The target is a cold shock domain-containing protein from Gammaproteobacteria, and the sequence shown may be one domain of it. Cold shock domains are best known for binding single-stranded nucleic acids.

Target sequence: MQRGDEYQPSDNLGGGEKTGSISDMVYSKGYGFIYSPGFDDNIFFHASGVEDNLFNDLHEGMDVCFSVERGNRGLVATGVKKV

The starting binder is a helical miniprotein of 94 residues.

Starting design: SLRGLARRLRRARRTDRREAANLADEFADRILRALDREAARRLVRVLRRGIRRGSIPKVQIAYTVQYNLDVEPSEEEVELIYEALARRVLERSR

Predicted complex (target, then binder):
Amino acid sequence: MQRGDEYQPSDNLGGGEKTGSISDMVYSKGYGFIYSPGFDDNIFFHASGVEDNLFNDLHEGMDVCFSVERGNRGLVATGVKKV
Amino acid sequence: SLRGLARRLRRARRTDRREAANLADEFADRILRALDREAARRLVRVLRRGIRRGSIPKVQIAYTVQYNLDVEPSEEEVELIYEALARRVLERSR
């Protein structure tokens, strides 16, 4: 029986690590977007938010893990790395 | 300027349907030509998905415009961009 449950989707900003897949990459400009099922919009990330300077190793469809923070125009992924 | 064209389009949408269509076409053309080619292809793909899902990809539009055109669009401008580009995408899907 669940009496105080919780936490599900509207609080996807929890400090824990998230997972998703790369939805789009724009290598010439150094950014991309991630699909993650718990989020209403794709999540923006910049090359500077990718671990170990491995942005150019990422491609569409690849599974990644990341942290989320709120940016000026929506959510931003940081700590992006391959799963 | 793209902002000036957006303002003219917004005004025309309320007063002159034919002018609004012409301005929307010009607006879409200028945005797509100003974007880096890779960014433009990706934005069109995102728009196609949004149309199929019935959702406006506001965050993707806003960040694409910001990082390619060095302009911080207002929420209203993002909607105008979506409408102009979505119309263009639907015409080309044929």
């Amino acid at each position: 029986m669940q009496r105080g449950d919780e936490y599900q989707p509207s609080d996807n900003l929890g400090g824990g690590e998230k997972t998703g897949s790369i939805s789009d990459m724009v290598y010439s400009k150094g950014y991309g977007f991630i699909y993650s099922p718990g989020f209403d919009d794709n999540i923006f990330f910049h090359a500077s938010g990718v671990e170990d300077n491995l942005f150019n190793d990422l491609h569409e469809g690849m599974d990644v893990c990341f942290s989320v923070e709120r940016g000026n125009r929506g959510l931003v992924a940081t700590g992006v790395k391959k799963v | 300027s793209l902002r000036g064209l957006a303002r003219r389009l917004r005004r025309a949408r309320r007063t002159d349907r034919r002018e609004a269509a012409n301005l929307a076409d010009e607006f879409a053309d200028r945005i797509l030509r100003a974007l880096d080619r890779e960014a433009a292809r990706r934005l069109v793909r995102v728009l196609r998905r949004g149309i199929r899902r019935g959702s406006i990809p506001k965050v993707q539009i806003a960040y694409t415009v910001q990082y390619n055109l060095d302009v911080e669009p207002s929420e209203e401008e993002v909607e105008l961009i979506y409408e102009a580009l979505a119309r263009r995408v639907l015409e080309r899907s044929r």

Every structure and every verdict here is computed, not measured in a lab.

In the starting model, the binder's third and fourth helices lie against the target. Helix 3 brings charged side chains: Glu38 reaches the target's Tyr27 and Ser28, while Arg42, Arg45 and Arg49 face its Asp24 and Glu60. Helix 4 brings Tyr63 and Tyr67 to an aromatic patch of Tyr31, Phe33 and Phe44, and Gln60 bonds to Asp24 and Asn42. Each variant below is compared with the baseline, the best design so far.

Q: Pro73 sits in the loop after helix 4, where its backbone hydrogen-bonds to the target's Arg73. Is Pro73Met a mutation I'd regret ordering, binding-wise?

A: Probably; predicted binding gets worse, and the baseline stays. The model no longer settles on a trustworthy placement for Met73, so there are no new contacts to read. Perhaps the flexible methionine holds this loop less firmly than the rigid proline.

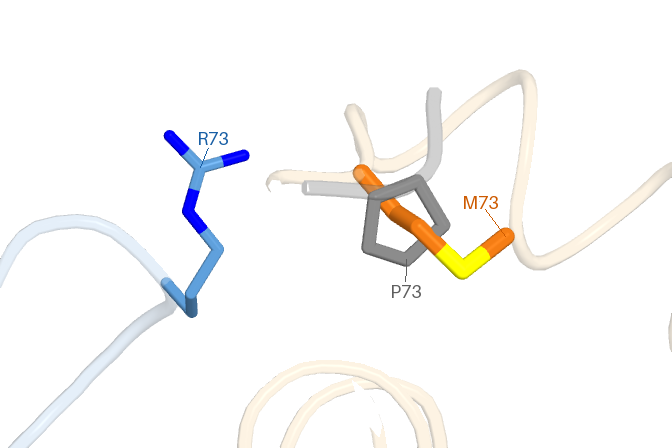
Close-up of Pro73Met near the target's Arg73, with the old side chain in gray, the new one orange and the target blue. Throughout, dashed lines are the polar contacts of just the one model drawn; the text counts only contacts that most of the models share.

Q: Tyr67, on helix 4, packs on the target's Tyr31, Phe44 and His46. How does Tyr67Glu affect this binder compared with the baseline?

A: It probably outperforms it by a wide margin, and becomes the new baseline. Glu67 forms a salt bridge with the target's Lys29 and still packs on Tyr31. Opposite charges plausibly help, but the whole pose shifts and contacts change elsewhere, so that bridge may not be the full story.

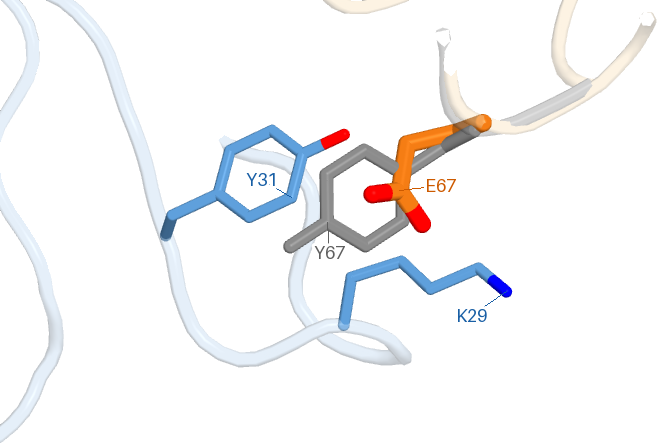
Close-up of Tyr67Glu with the target's Lys29 and Tyr31, the old binder laid onto the new pose.

Q: Asn68 is next to Glu67 on helix 4, but in the current baseline it has no steady contact with the target. Is the Asn68Ser variant likely to gain or lose affinity?

A: Likely neither; predicted affinity about holds, and the baseline stays. Ser68 makes no steady contact either, so one small polar residue seems to replace another at little cost.

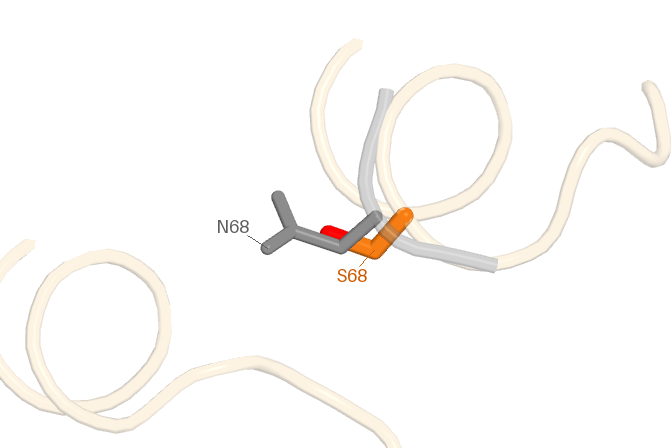
Close-up of Asn68Ser, with no target residue close enough to be drawn.

Q: Arg42, on helix 3, packs on the target's Val26. Following Arg42Gln, how does the binder compare with the baseline?

A: It is predicted to bind better, and it becomes the new baseline, now carrying Gln42 and Glu67. Gln42 packs on the target's Asp24 and Val26 and hydrogen-bonds to Tyr31. An uncharged side chain that can still hydrogen-bond seems to suit this mixed spot. Glu38 also regains contacts with Val26 and Tyr27, while Arg49 loses its salt bridge to Glu60.

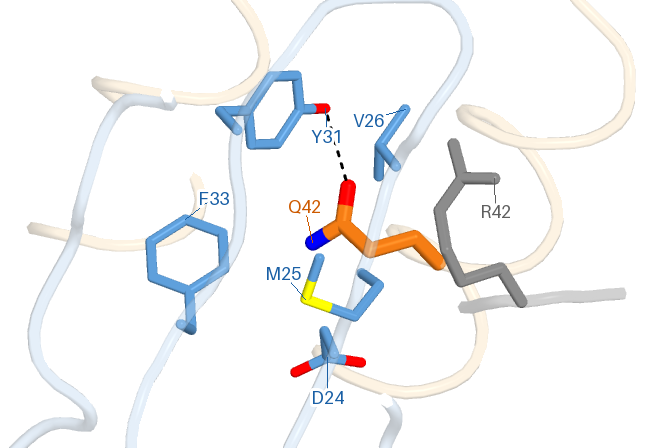
Close-up of Arg42Gln with the target's Asp24, Met25, Val26, Tyr31 and Phe33.

Q: Glu67 now packs on the target's Tyr31 and Phe44. Would I regret ordering Glu67Asp, which keeps the charge but shortens the side chain?

A: Very probably; predicted binding gets far worse, and the baseline stays. Asp67 packs on Tyr31 and His46 and hydrogen-bonds to His46, but loses Phe44. Nearby, Tyr63 stops packing on Phe33. The shorter reach is the likely problem, since the charge is unchanged.

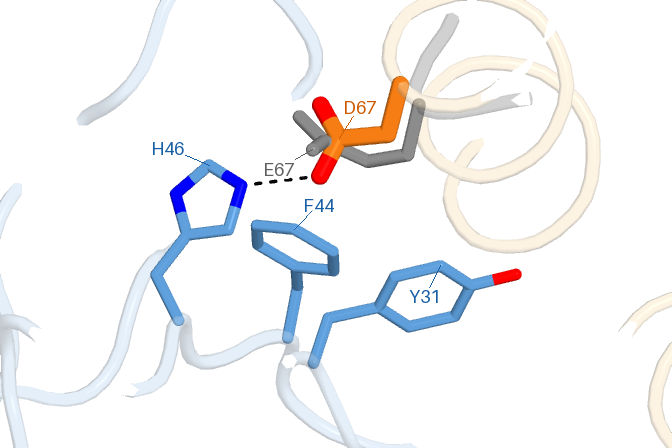
Close-up of Glu67Asp with the target's Tyr31, Phe44 and His46.

Q: Ala39, on helix 3, only grazes the target's Val26 and Tyr31. How does Ala39Ser measure up against the baseline?

A: It probably matches it, so the baseline stays. Ser39 comes near Ser28 and Lys29 as well, but only lightly, and Glu72 loses its salt bridge to the target's Arg73. The added hydroxyl is small and finds no firm partner, which may be why little changes.

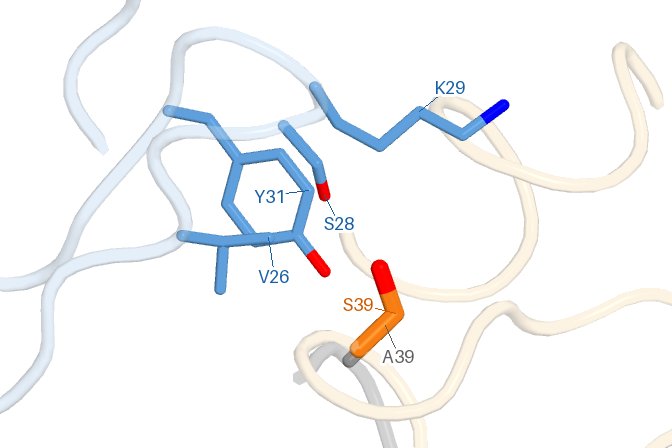
Close-up of Ala39Ser with the target's Val26, Ser28, Lys29 and Tyr31.

Q: Val59, near the start of helix 4, packs on the target's Asp41 and Gly74. Is the Val59Trp variant likely to gain or lose affinity?

A: Likely neither; predicted affinity about holds, and the baseline stays. Trp59 keeps both contacts and adds packing on Arg73, but Tyr63 loses its packing and hydrogen bond to Gly74. The larger surface may be offset by that loss next door.

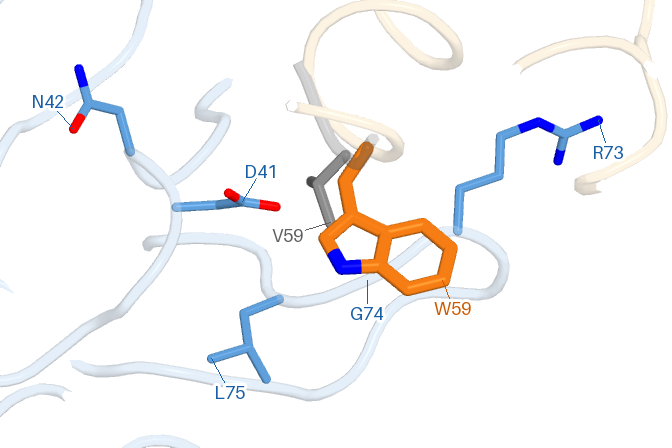
Close-up of Val59Trp with the target's Asp41, Asn42, Arg73, Gly74 and Leu75.

Q: Thr64, on helix 4, lies close to the target's Tyr31 and Phe33 without packing firmly on either. Following Thr64Leu, how does the binder compare with the baseline?

A: It is predicted to bind far worse, and the baseline stays. Leu64 only brushes Tyr31, while Val59 loses Asp41 and Tyr63 loses Phe33. A bulkier, greasier side chain may disturb its neighbors here without earning a contact of its own.

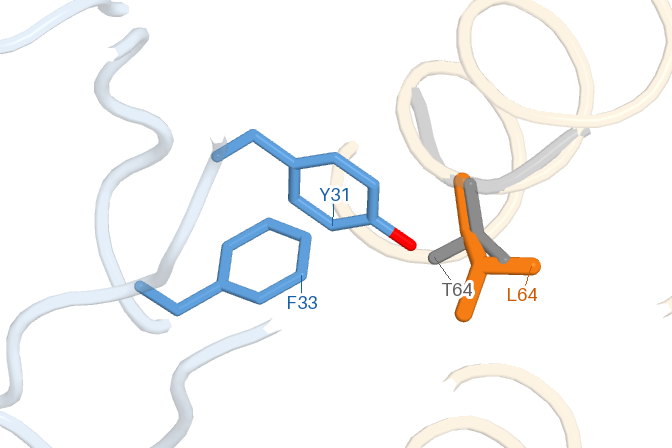
Close-up of Thr64Leu with the target's Tyr31 and Phe33.

Q: Gln60, on helix 4, packs on the target's Phe33 and Asn42. Is Gln60Arg, which adds a positive charge near Asp24, something I'd regret ordering?

A: Probably; predicted binding gets worse, and the baseline stays. Arg60 does form a salt bridge with Asp24 and hydrogen bonds to Ser23 and Asn42. But Arg49 loses its own salt bridge to Asp24, so the charge pairing may be moved rather than added.

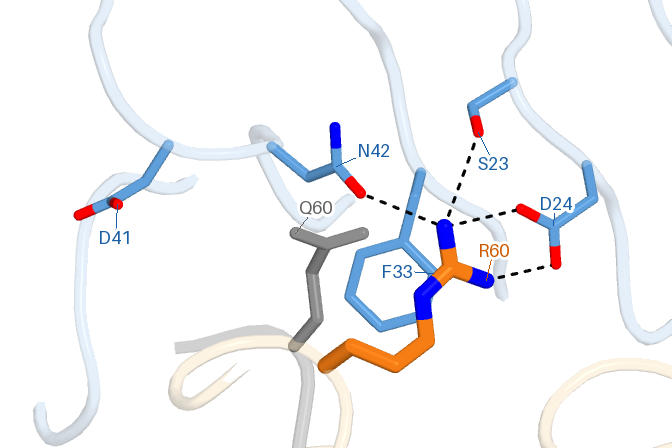
Close-up of Gln60Arg with the target's Ser23, Asp24, Phe33, Asp41 and Asn42.

Q: Back at Glu67, still packed on the target's Tyr31 and Phe44, how does Glu67Pro affect the binder?

A: It probably underperforms the baseline by a wide margin, so the baseline stays. Pro67 has no steady target contact, and Glu38 loses its grip on Tyr27. Proline fits poorly inside a helix and lacks glutamate's long charged side chain; either could be to blame.

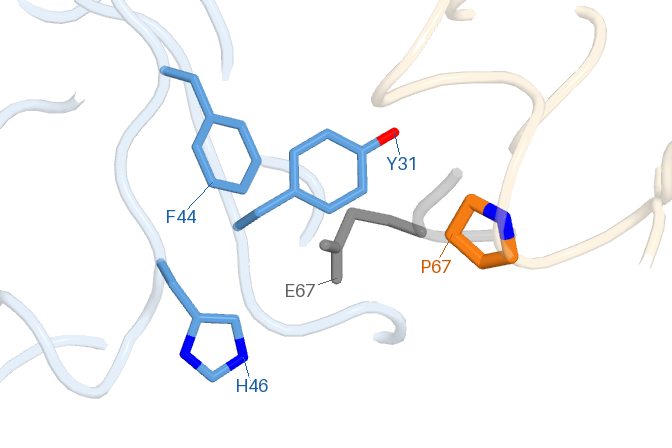
Close-up of Glu67Pro with the target's Tyr31, Phe44 and His46.

Q: Tyr63, on helix 4, packs on the target's Phe33, Phe44, Arg73, Gly74 and Val76, and its side chain hydrogen-bonds to the backbone of Asn72, Arg73 and Gly74. Is the Tyr63Leu variant likely to gain or lose affinity?

A: Likely to lose affinity, by prediction, so the baseline stays. Leu63 still packs on Phe33, Phe44 and Arg73, but those hydrogen bonds go. Leucine's side chain has no polar group to replace them.

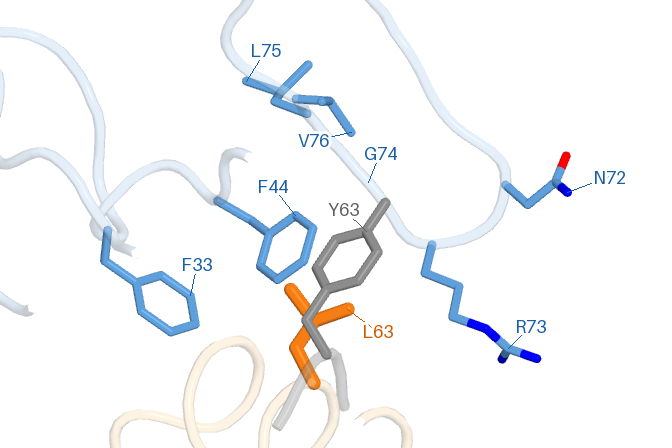
Close-up of Tyr63Leu with the target's Phe33, Phe44, Asn72, Arg73, Gly74, Leu75 and Val76.

Q: Arg45, on helix 3, forms salt bridges with the target's Asp24 and Glu60. Following Arg45His, how does the binder compare with the baseline?

A: It is predicted to bind comparably, and the baseline stays. His45 merely comes near Asp24, and both salt bridges are gone. Perhaps these bridges add little here; the contacts alone would have suggested a loss.

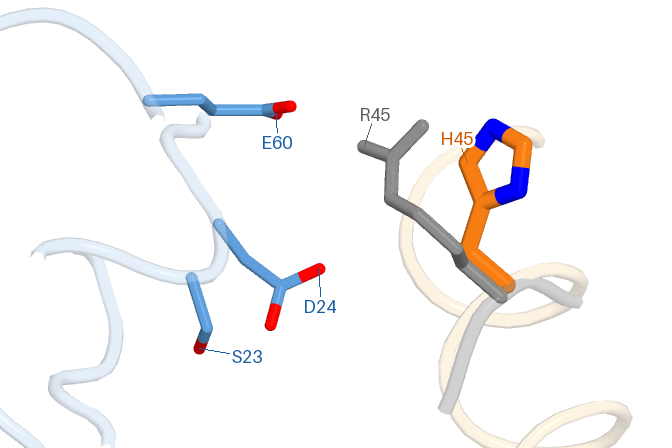
Close-up of Arg45His with the target's Ser23, Asp24 and Glu60.

Q: Arg53, toward the end of helix 3, has only a light touch on the target's Asp40. Would Arg53Tyr be a regrettable order?

A: Not really; predicted binding is about unchanged, and the baseline stays. Tyr53 has no steady target contact, so little seems to be lost or won at this edge.

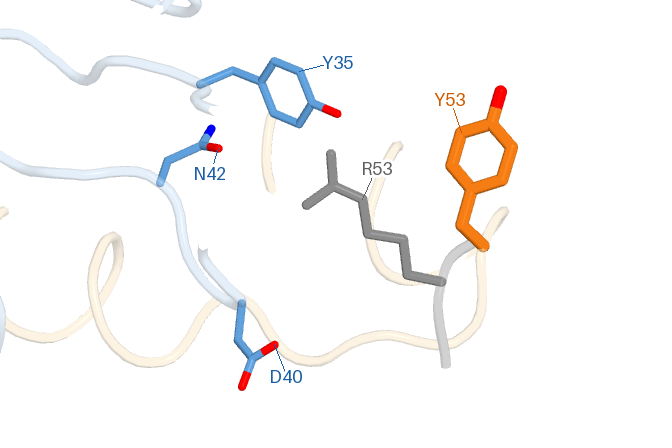
Close-up of Arg53Tyr with the target's Tyr35, Asp40 and Asn42.

Q: Tyr63 still has its broad packing and its hydrogen bonds to the target's backbone. How does Tyr63Gly, which removes the side chain altogether, compare with the baseline?

A: It probably underperforms, and the baseline stays. Gly63 only skims Phe33 and Phe44. Val59 and Gln66 pick up some contacts nearby, but these apparently don't make up for the missing aromatic ring and hydroxyl.

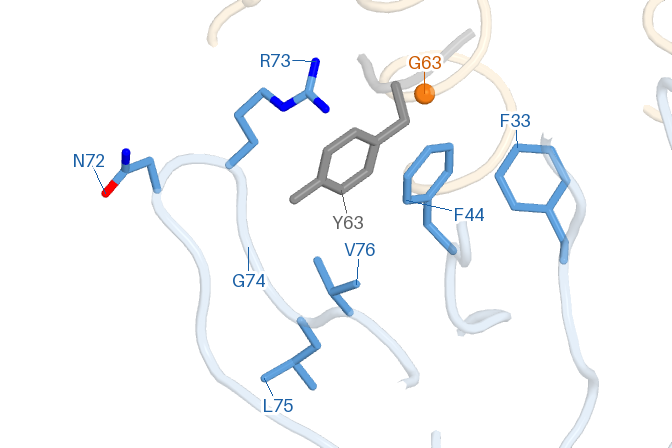
Close-up of Tyr63Gly with the target's Phe33, Phe44, Asn72, Arg73, Gly74, Leu75 and Val76.

Q: Val59 still packs on the target's Asp41 and Gly74. Is the Val59Gln variant, polar where Val59Trp was bulky, likely to gain or lose affinity?

A: Likely to gain affinity, by prediction, and it becomes the new baseline, adding Gln59 to Gln42 and Glu67. Gln59 keeps both packing contacts, its side chain hydrogen-bonds to the backbone of Leu75, and its own backbone bonds to Asp41. The polar side chain plausibly offers what valine cannot.

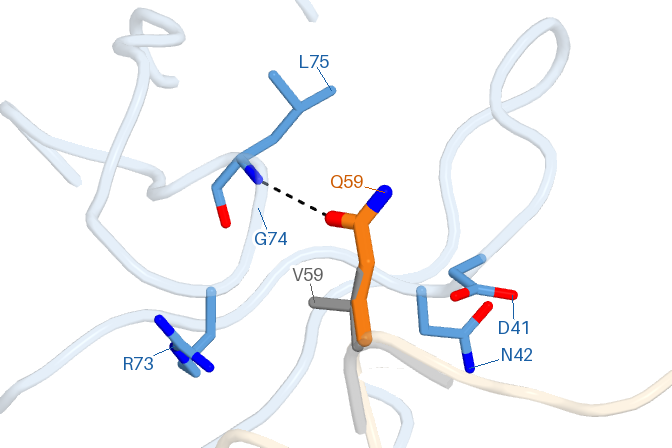
Close-up of Val59Gln with the target's Asp41, Asn42, Arg73, Gly74 and Leu75.

Q: Arg17 sits on helix 2, with no steady target contact. Following Arg17Pro, how does the binder compare with the baseline?

A: It is predicted to bind comparably, and the baseline stays. Pro17 makes no steady contact either, which fits a site away from the interface. Proline can still disrupt a helix, so this says little about folding.

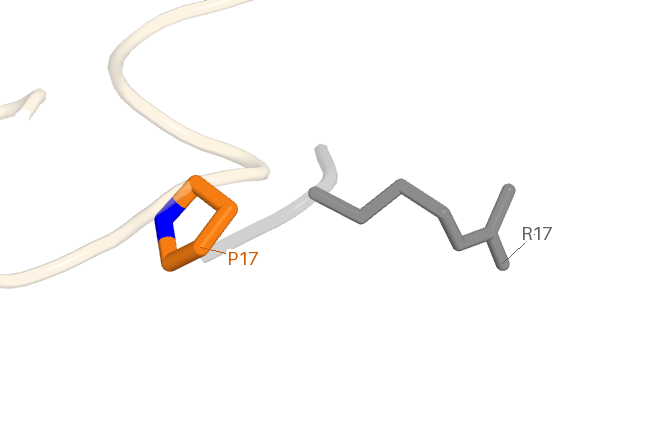
Close-up of Arg17Pro, the old binder laid onto the new pose, with no target residue close enough to be drawn.

Q: Lys58, at the start of helix 4, hydrogen-bonds through its backbone to the target's Asp41. Would I regret ordering Lys58Pro?

A: Not really; predicted binding is about unchanged, and the baseline stays. Pro58 lies near Asp41 without the hydrogen bond. Gln59 also bonds to Asp41 in the baseline, which may make this one dispensable.

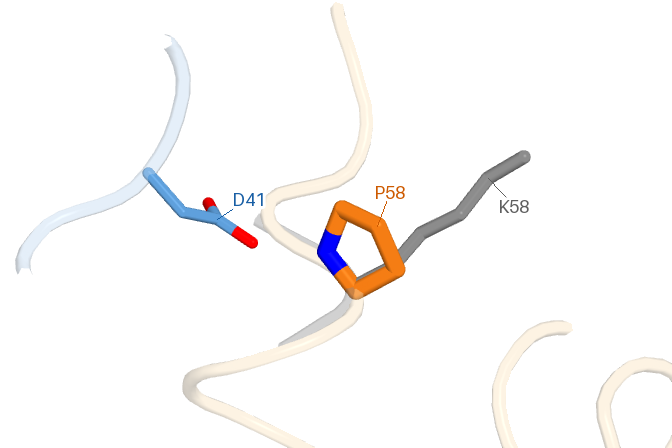
Close-up of Lys58Pro with the target's Asp41.

Q: Glu19, on helix 2, has no steady target contact. How does the charge reversal Glu19Arg affect the binder?

A: It probably matches the baseline, which stays. Arg19 finds no steady partner on the target, so even a reversed charge seems to matter little at this distance.

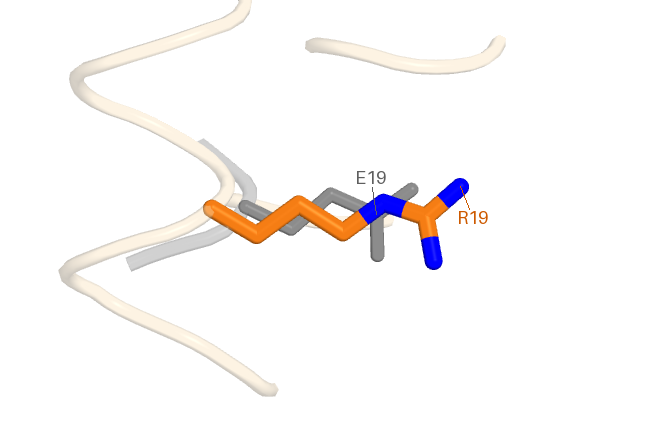
Close-up of Glu19Arg, with no target residue close enough to be drawn.

Q: Gln60 packs on the target's Phe33 and Asn42. Is the Gln60His variant likely to gain or lose affinity?

A: Likely to lose affinity, by prediction, so the baseline stays. His60 packs on Asp24 and Phe33 but leaves Asn42. Gln42 also turns away from Tyr31, toward Met25 and Glu60. The shorter, ringed side chain may fit less well beside Gln42.

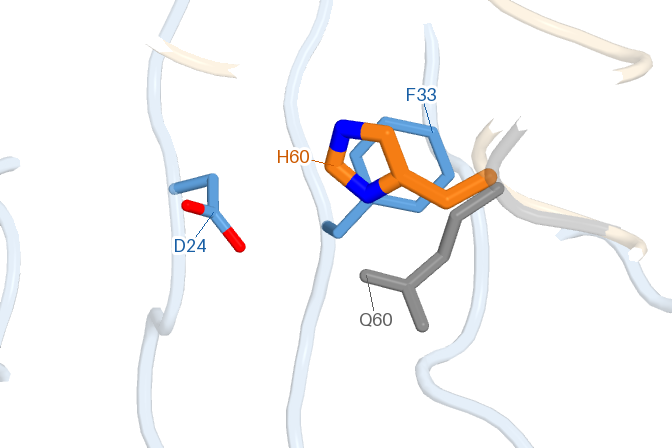
Close-up of Gln60His with the target's Asp24 and Phe33, the old binder laid onto the new pose.

The overall best is the variant carrying Tyr67Glu, Arg42Gln and Val59Gln, predicted to bind far better than the starting design.

Final design: SLRGLARRLRRARRTDRREAANLADEFADRILRALDREAARQLVRVLRRGIRRGSIPKQQIAYTVQENLDVEPSEEEVELIYEALARRVLERSR

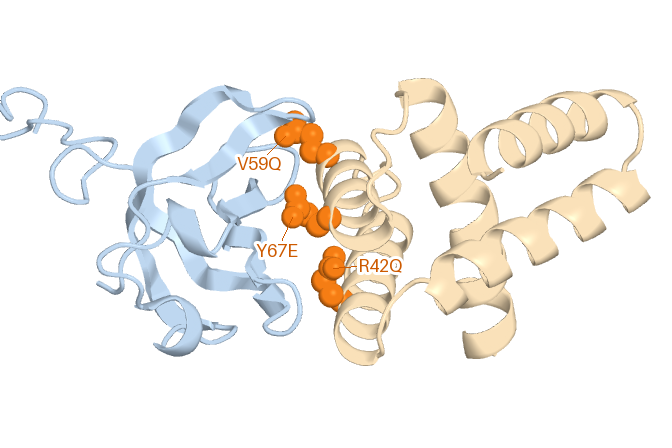
The whole final complex, target in pale blue and binder in pale orange, with the side chains that differ from the start as orange spheres.

So what does this target want from a binder? The predictions favor a helix 4 that mixes aromatic and polar side chains. At position 63 they favor tyrosine, which covers Phe33 and Phe44 and bonds to the backbone near Arg73; leucine and glycine both fall short. At 67 they favor glutamate's length and charge beside Tyr31 and Phe44. Tyrosine, aspartate and proline all do worse there, though the early salt bridge to Lys29 is absent from the final model, so the exact cause stays open.

Glutamine is favored at three places: 42, beside Asp24, Val26 and Tyr31; 59, against Asp41, Gly74 and the backbone of Leu75; and 60, against Phe33 and Asn42. Arginine does worse at 42 and 60, so extra positive charge near Asp24 is no sure gain. Position 64 is best kept as threonine rather than leucine, and 73 as proline rather than methionine.

Other positions look tolerant of the single changes tried: 39, 45, 53, 58 and 68 near the interface, and 17 and 19 away from it. The predictions favor spending mutations where a side chain can gain a well-matched partner without disturbing its neighbors, and avoiding bulk or charge that merely trades one contact for another.